The target is a type III secretion system chaperone from Aeromonas.

Target sequence: MDLNSRLTRLASQLDANQLNQLSADEWLLLTEDELALQLTRTGTSTSTSTSTSTSTSMVLACCPDDLELDTRWMPLLLSYNGLLTTTGGVVMGLTSNQRLLMQLPVTIADDEALASVTHNFLQLVREWQQRLMQPCQTATPARHSMTMISAIKG

Starting binder sequence: SKEEATEETLEKFLKGAKSLKTIIRIMLVPYFIKNISPEIFEKLFDKYIKILKEKHKSVKDEKEIKKAKKSILETIKEYKN

Predicted structure:
């Protein structure tokens, strides 16, 4: 099954409002709760077996909110990035106007893994939507890291 | 052209947007920030804000709209410079 067909099936499994291919290696998925998830293919590894064992490397990217973050968020986000083994590999970045961009590089072996990883990433994005609605008083992302590890496993 | 295809694709997503937050989220997608011109951004942003106001009538904060438009436009311009 090619990647386009796999992503179309993913969109159905997530009850997405829309999925469109943007380029040869880029897709945009709009969730039912209107998160805009970009999926970018960064590599493909094919097993020497003639059965359909194909490994696909992708980056998932999503802005959880439109909020421009106060600079006080920067130490928290940098600390979060320093805990990648705890966070499951999610990278926190800022757009040029200080909006949070969450990215997850992954390698996907099958459709079940793709669905599970994407679901868990979106749950983390939604958790950060809630966190960003609160004042930046917490110095460490440790609580979110534990929640994210739990969600990714799912 | 790539720009025309990008505009067409962006418009497909904007047609379904039901809030300012959704318009902003779509406009902040890395692919669109990278590939859309400031001129096409302004055209589509203004168009779909107008449609949002007509359809939903709950979009009231002109200051928030103006701030969002300026902020995204600055992001687009920075990526192109």

All structures and binding effects here are computed, not measured.

Is p.Phe13Tyr affinity-enhancing, affinity-reducing or affinity-neutral?

Prediction: Affinity-neutral, so the starting design remains the incumbent, the best design so far and the basis of the next variant. In the binder's first helix, Phe13 rests against the target's Gln18, Asn20, Leu28 and Leu30. Tyrosine keeps that packing and adds hydrogen bonds to Asn20 and the backbone of target Leu28. The contacts do not explain why these bring no gain.

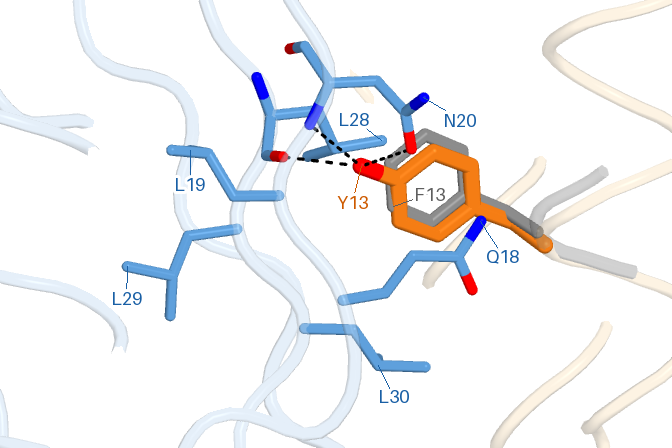
The p.Phe13Tyr swap near target Gln18, Asn20, Leu28 and Leu30, with the old side chain gray, the new one orange and target residues blue. The close-ups each come from a single predicted structure, whose polar contacts are dashed; the text follows the consensus of the predictions, so the two can differ.

Will the target be bound less tightly after p.Glu78Arg?

Prediction: No, about equally tightly, and the incumbent stays. Glu78, in the binder's fifth helix, hydrogen-bonds to target Ser96, which arginine only grazes. Binder Thr75 also loses its hydrogen bond to target Asn97. Neither bond seems essential in this design.

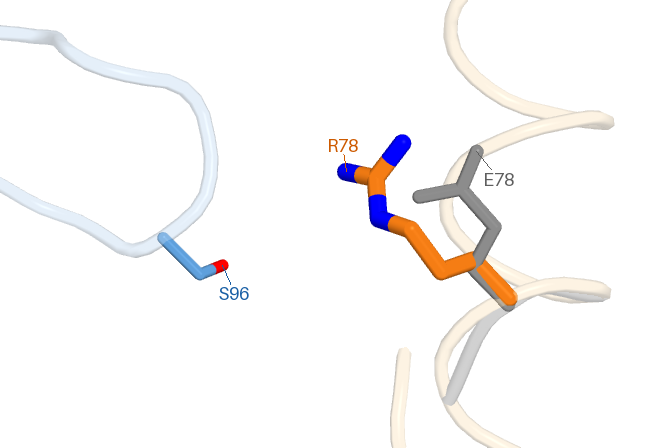
The p.Glu78Arg swap beside target Ser96, with the old binder overlaid on the new pose.

Which binds the target more tightly, the p.Val29Gly variant or the incumbent?

Prediction: The incumbent does, and it is kept. Val29 sits in a binder loop and packs against the target's Leu28 and Gln38. With glycine, the complex cannot be modelled reliably. Removing the side chain probably gives up nonpolar contact and makes the loop more flexible.

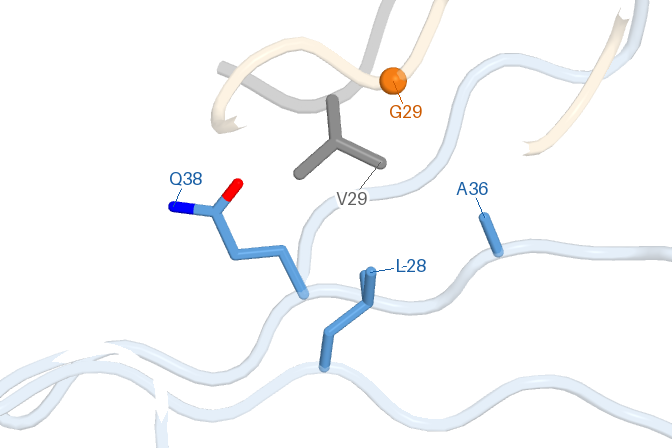
The p.Val29Gly swap near target Leu28, Ala36 and Gln38.

True or false: p.Phe13Leu weakens binding to the target?

Prediction: False; binding barely shifts, and the swap is not adopted. Leucine loses the ring's contact with target Gln18 but still meets Asn20, Leu28 and Leu30. A smaller hydrophobic side chain apparently covers this patch adequately.

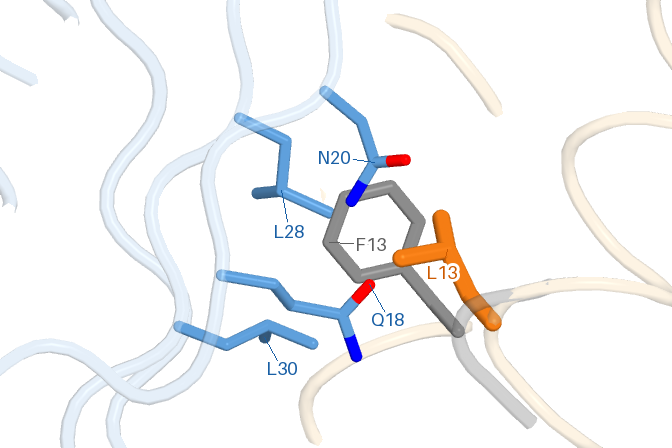
The p.Phe13Leu swap among target Gln18, Asn20, Leu28 and Leu30.

Could p.Leu28Asp cost the binder some of its grip?

Prediction: No, the grip tightens, and this variant becomes the incumbent. The binder's Leu28, in its second helix, lies against target Cys63 and Arg99. Aspartate instead forms a salt bridge with Arg99 and hydrogen bonds with target Thr95 and Asn97. A short acid likely suits this polar, positively charged spot better than a hydrocarbon. Elsewhere, binder Lys18, Ile24 and Arg25 gain contacts with target Glu34, Arg99 and Pro64, respectively.

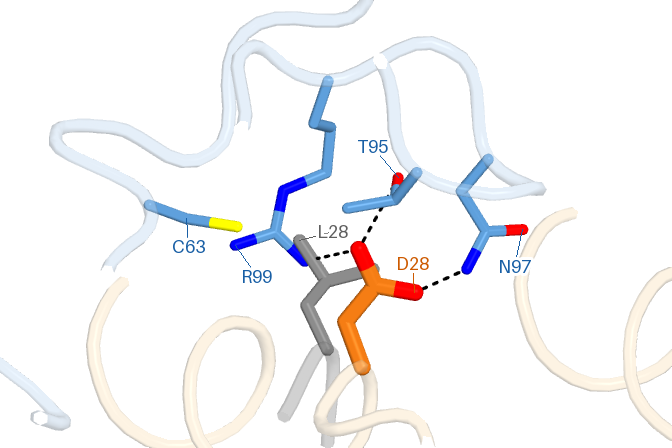
The p.Leu28Asp swap near target Cys63, Thr95, Asn97 and Arg99.

Should I expect p.Phe13Tyr to boost binding now that the binder carries Asp28?

Prediction: Yes, a boost is likely, and the swap is carried forward. As before, tyrosine preserves phenylalanine's packing and adds hydrogen bonds to the target's Asn20 side chain and the backbone of its Asn20 and Leu28. The same contacts made no difference earlier, so their value may depend on Asp28 securing another part of the interface.

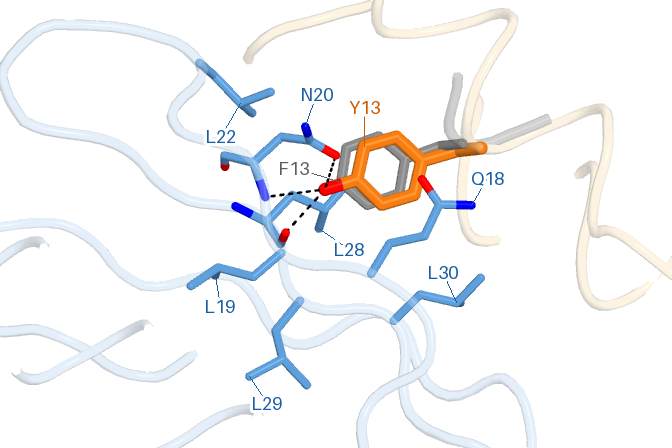
The p.Phe13Tyr swap near target Gln18, Asn20, Leu22, Leu28 and Leu30.

Does p.Ser19His + p.Lys21Gln + p.Pro30Gln enhance affinity, reduce it or leave it unchanged?

Prediction: It enhances affinity, and all three swaps join the incumbent. In a binder loop, His19 makes a backbone hydrogen bond to target Glu34, which serine hardly reached. In the second helix, Gln21 gives up lysine's salt bridge to target Asp65 but still leans on Asp66. In the third, Gln30 only brushes target Gln38, as proline did. Binder Asp28 and Glu64 gain packing, while Arg25 loses its bond to target Pro64. No single swap can be credited.

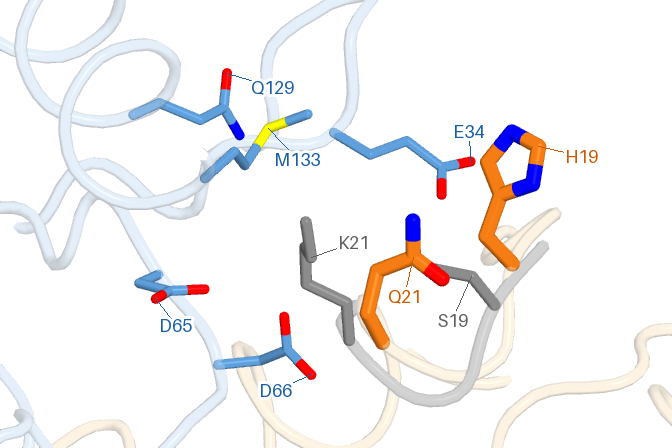
The p.Lys21Gln and p.Ser19His swaps, with target Glu34, Asp65 and Asp66.

Will the binder hold the target less tightly after p.Tyr13Leu + p.Asp28Ser + p.Ile72Phe?

Prediction: Yes, far less tightly, so the incumbent stands. Leu13 lacks tyrosine's hydrogen bonds and no longer reaches target Gln18 or Leu30. Ser28 still bonds to target Asn97 but loses Thr95 and, being uncharged, the Arg99 salt bridge. In the fifth helix, Phe72 packs against Asn97, replacing isoleucine's backbone hydrogen bond. Binder Lys67 also loses its salt bridge to target Glu68. Any of these changes could contribute.

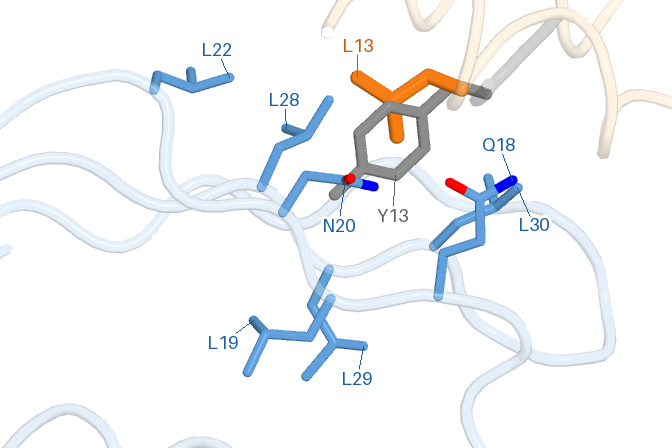
The p.Tyr13Leu swap near target Gln18, Asn20, Leu28 and Leu30.

Between the incumbent and the p.Val29Ile + p.Gln30Arg + p.Lys60Arg variant, which binds more tightly?

Prediction: The variant, which takes over as incumbent. Ile29 keeps valine's contacts with target Leu28 and Gln38, while Arg30 finds no lasting partner. In a binder loop, Lys60 paired with target Asp66; arginine bridges to both Asp65 and Asp66 and lies against Leu67. Its broad, positively charged tip plausibly suits the neighbouring acids, though the swaps are not tested separately here. Binder Arg25 also regains its bond to the target's Pro64 backbone.

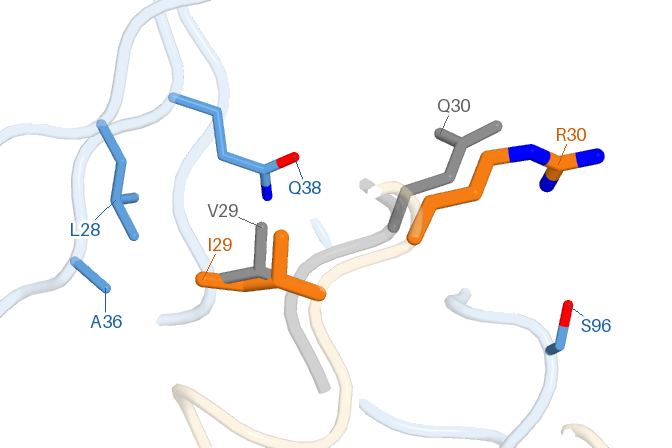
The p.Val29Ile and p.Gln30Arg swaps, with target Leu28, Ala36, Gln38 and Ser96.

True or false: p.Tyr31Arg + p.Glu64Lys + p.Ser71Thr makes a weaker binder?

Prediction: True, much weaker, and the swaps are dropped. In the binder's third helix, Tyr31 packs on target Leu22 and hydrogen-bonds to its backbone. In the fifth, Glu64 skims target Leu67 and Ser71 bonds to Asn97. The variant has no dependable pose, so its contacts are unknown. Replacing a ring with a charge beside a leucine is one possible cause.

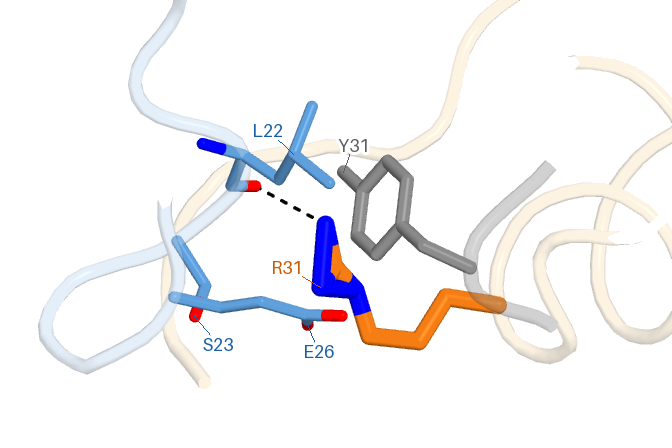
The p.Tyr31Arg swap near target Leu22, Ser23 and Glu26.

Could p.Tyr13Trp + p.Arg25Tyr + p.Arg60Tyr loosen the binder's grip?

Prediction: Yes, the grip loosens sharply, and the incumbent is retained. Tryptophan is bulkier than Tyr13 and lacks its hydroxyl. Arg25, in the second helix, bonds to the backbone of target Glu34 and Pro64, and Arg60 pairs with Asp65 and Asp66. Two tyrosines remove positive charge facing this acidic surface, which may matter, but the variant's placement is too uncertain to tell.

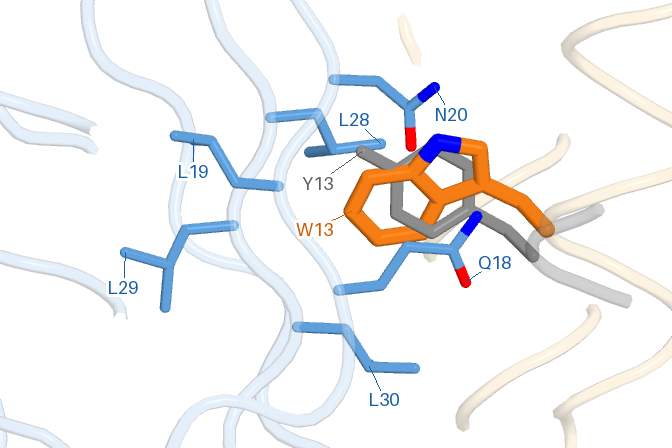
The p.Tyr13Trp swap near target Gln18, Asn20, Leu28 and Leu30.

Should I expect tighter binding from p.Arg60Val?

Prediction: No, expect a decline; Arg60 stays. Valine is short and uncharged, and it makes no consistent contact with the target. The salt bridges to target Asp65 and Asp66 and the packing on Leu67 all disappear, which probably accounts for the loss.

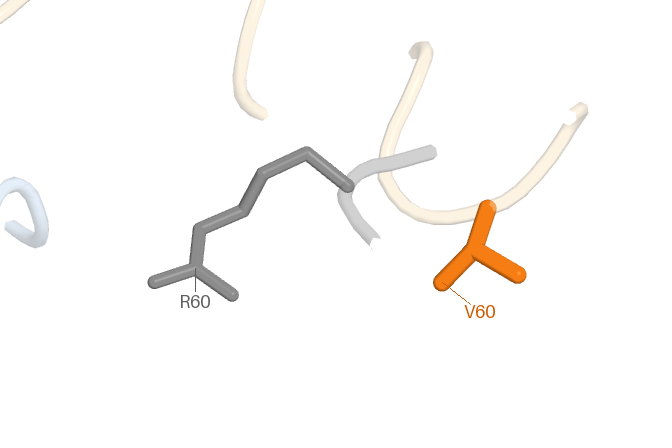
The p.Arg60Val swap, with the old binder overlaid on the new pose and no target residue near enough to draw.

How would you categorise p.Arg60Gln: affinity-enhancing, affinity-reducing or affinity-neutral?

Prediction: Affinity-reducing, leaving the incumbent in place. Glutamine is longer than valine and can form hydrogen bonds, yet it too fails to hold any of arginine's target partners. Together, the two variants suggest that this position needs reach and positive charge, with polarity alone falling short.

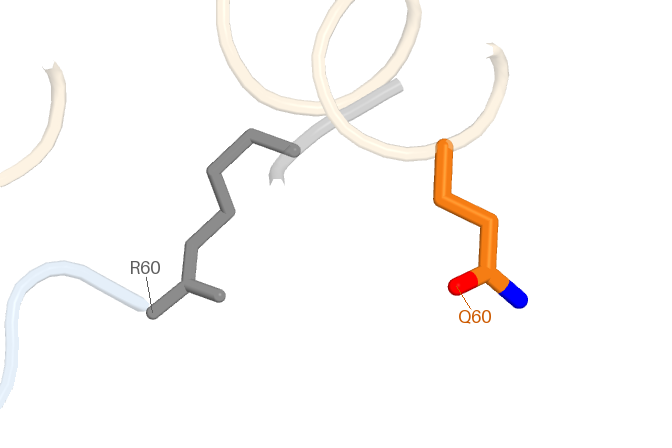
The p.Arg60Gln swap, with the old binder superimposed on the new pose and no target residue close enough to show.

Will the target be held less tightly after p.Thr75Ser?

Prediction: No, about as tightly, and the incumbent keeps Thr75. In the binder's fifth helix, serine preserves threonine's hydrogen bond to target Asn97. Both carry a hydroxyl, and threonine's extra methyl group seems to add little.

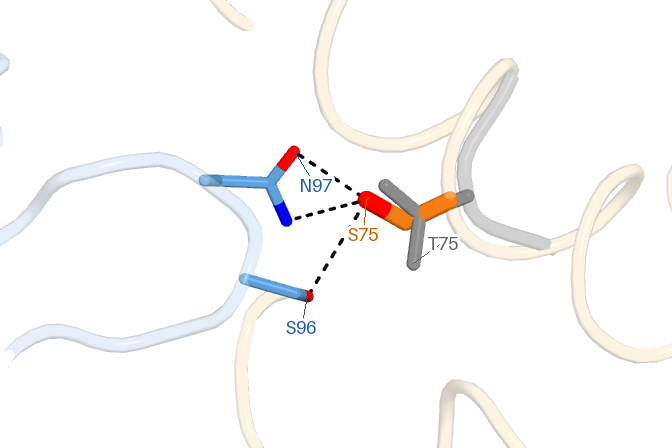
The p.Thr75Ser swap beside target Ser96 and Asn97.

Which is the tighter binder, the p.Ile72Tyr variant or the incumbent?

Prediction: The incumbent, by a wide margin, so it stays. Binder Ile72 makes only glancing contact with target Asn97 and Arg99. Tyrosine packs against Asn97, while the distant binder Lys12 loses its backbone hydrogen bond to target Gln18. The ring may alter how the binder sits, but the contacts hardly explain so large a drop.

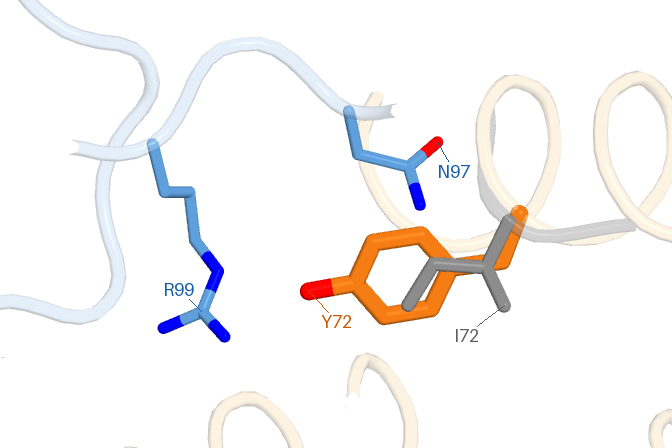
The p.Ile72Tyr swap beside target Asn97 and Arg99.

True or false: p.Ala17Glu + p.Arg25Met + p.Asp28Glu weakens the binder's hold?

Prediction: True, it becomes far weaker, and none of the swaps is kept. Glu17 puts an acid in a binder loop where alanine just reached target Glu34. Methionine lacks Arg25's charge and hydrogen-bonding tip. Glu28 keeps aspartate's charge but may be too long for the target's Thr95, Asn97 and Arg99. With no trustworthy pose, these remain possibilities.

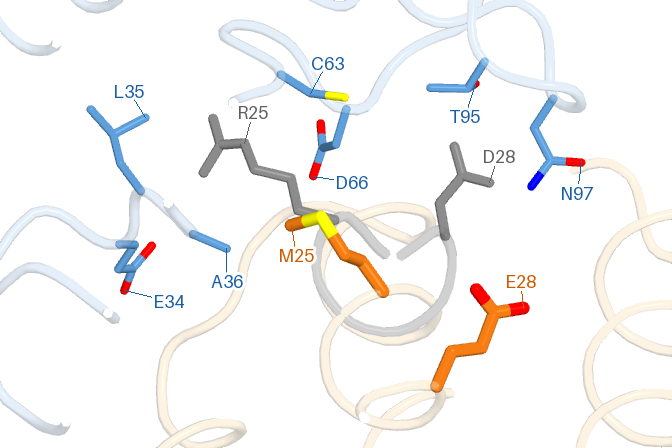
The p.Arg25Met and p.Asp28Glu swaps, with target Glu34, Asp66, Thr95 and Asn97.

Might p.Tyr13Arg + p.Ile24Val + p.Phe32Ile cost the binder some grip?

Prediction: Yes, a great deal, and the incumbent is unchanged. Arginine brings a charge to the partly hydrophobic patch that Tyr13 covers. Valine shortens Ile24, which rests on target Asp66, and isoleucine removes the Phe32 ring from target Leu22 and Leu28. Lost packing is a plausible cause, although the complex cannot be modelled with confidence.

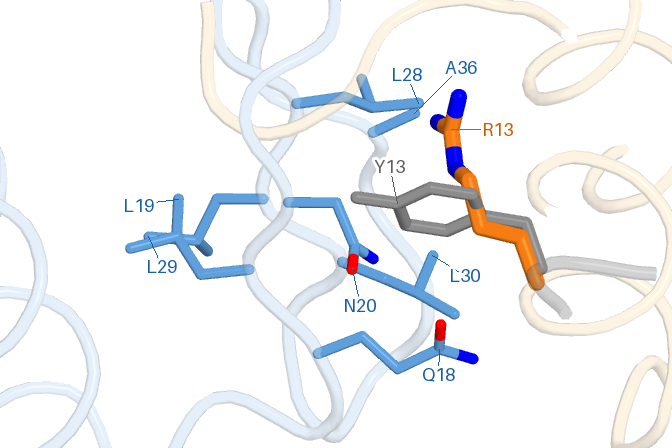
The p.Tyr13Arg swap near target Gln18, Asn20, Leu28 and Leu30, with the variant overlaid on the earlier design's pose.

Should I expect p.Ile72Val to improve binding?

Prediction: No, expect a steep decline; Ile72 is retained. Valine grazes target Asn97 and Arg99 just as isoleucine does. Elsewhere, binder Ile24 and Thr75 gain packing, but His19 loses its bond to target Glu34, Arg25 its contact with Asp66, and Arg60 its salt bridge to Asp65. Since larger and smaller replacements both fare poorly, Ile72 may help set the binder's shape or seating.

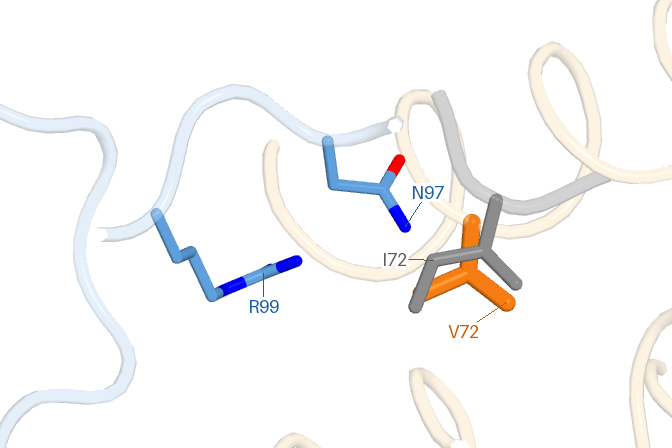
The p.Ile72Val swap beside target Asn97 and Arg99.

The best design overall carries p.Phe13Tyr + p.Ser19His + p.Lys21Gln + p.Leu28Asp + p.Val29Ile + p.Pro30Arg + p.Lys60Arg. It is predicted to bind far better than the starting design, with a confidently modelled interface.

Final binder sequence: SKEEATEETLEKYLKGAKHLQTIIRIMDIRYFIKNISPEIFEKLFDKYIKILKEKHKSVRDEKEIKKAKKSILETIKEYKN

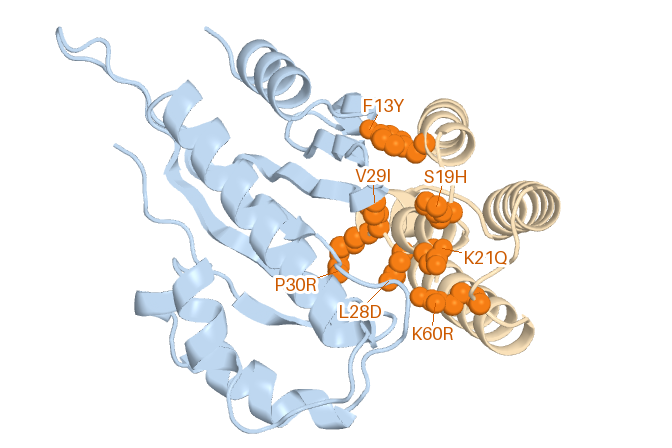
The whole final complex, with the target pale blue, the binder pale orange and side chains that differ from the start as orange spheres.

Against this target, the predictions favor a short acid at binder position 28, facing the target's Thr95, Asn97 and Arg99, and a long, positive side chain at binder position 60, facing Asp65 and Asp66. With Asp28 present, they favor tyrosine at binder position 13, where it both packs and hydrogen-bonds around the target's Asn20 and Leu28.

They also favor a branched hydrophobic residue at binder position 29 and isoleucine at 72, despite its slight contact. Binder Arg25, Tyr31 and Phe32 look worth keeping, though they are only ever replaced alongside other residues. Either serine or threonine serves at binder position 75, and position 78 appears tolerant. The changes to avoid in the binder are glycine at 29, uncharged residues at 60, and either a ring or a shorter side chain at 72.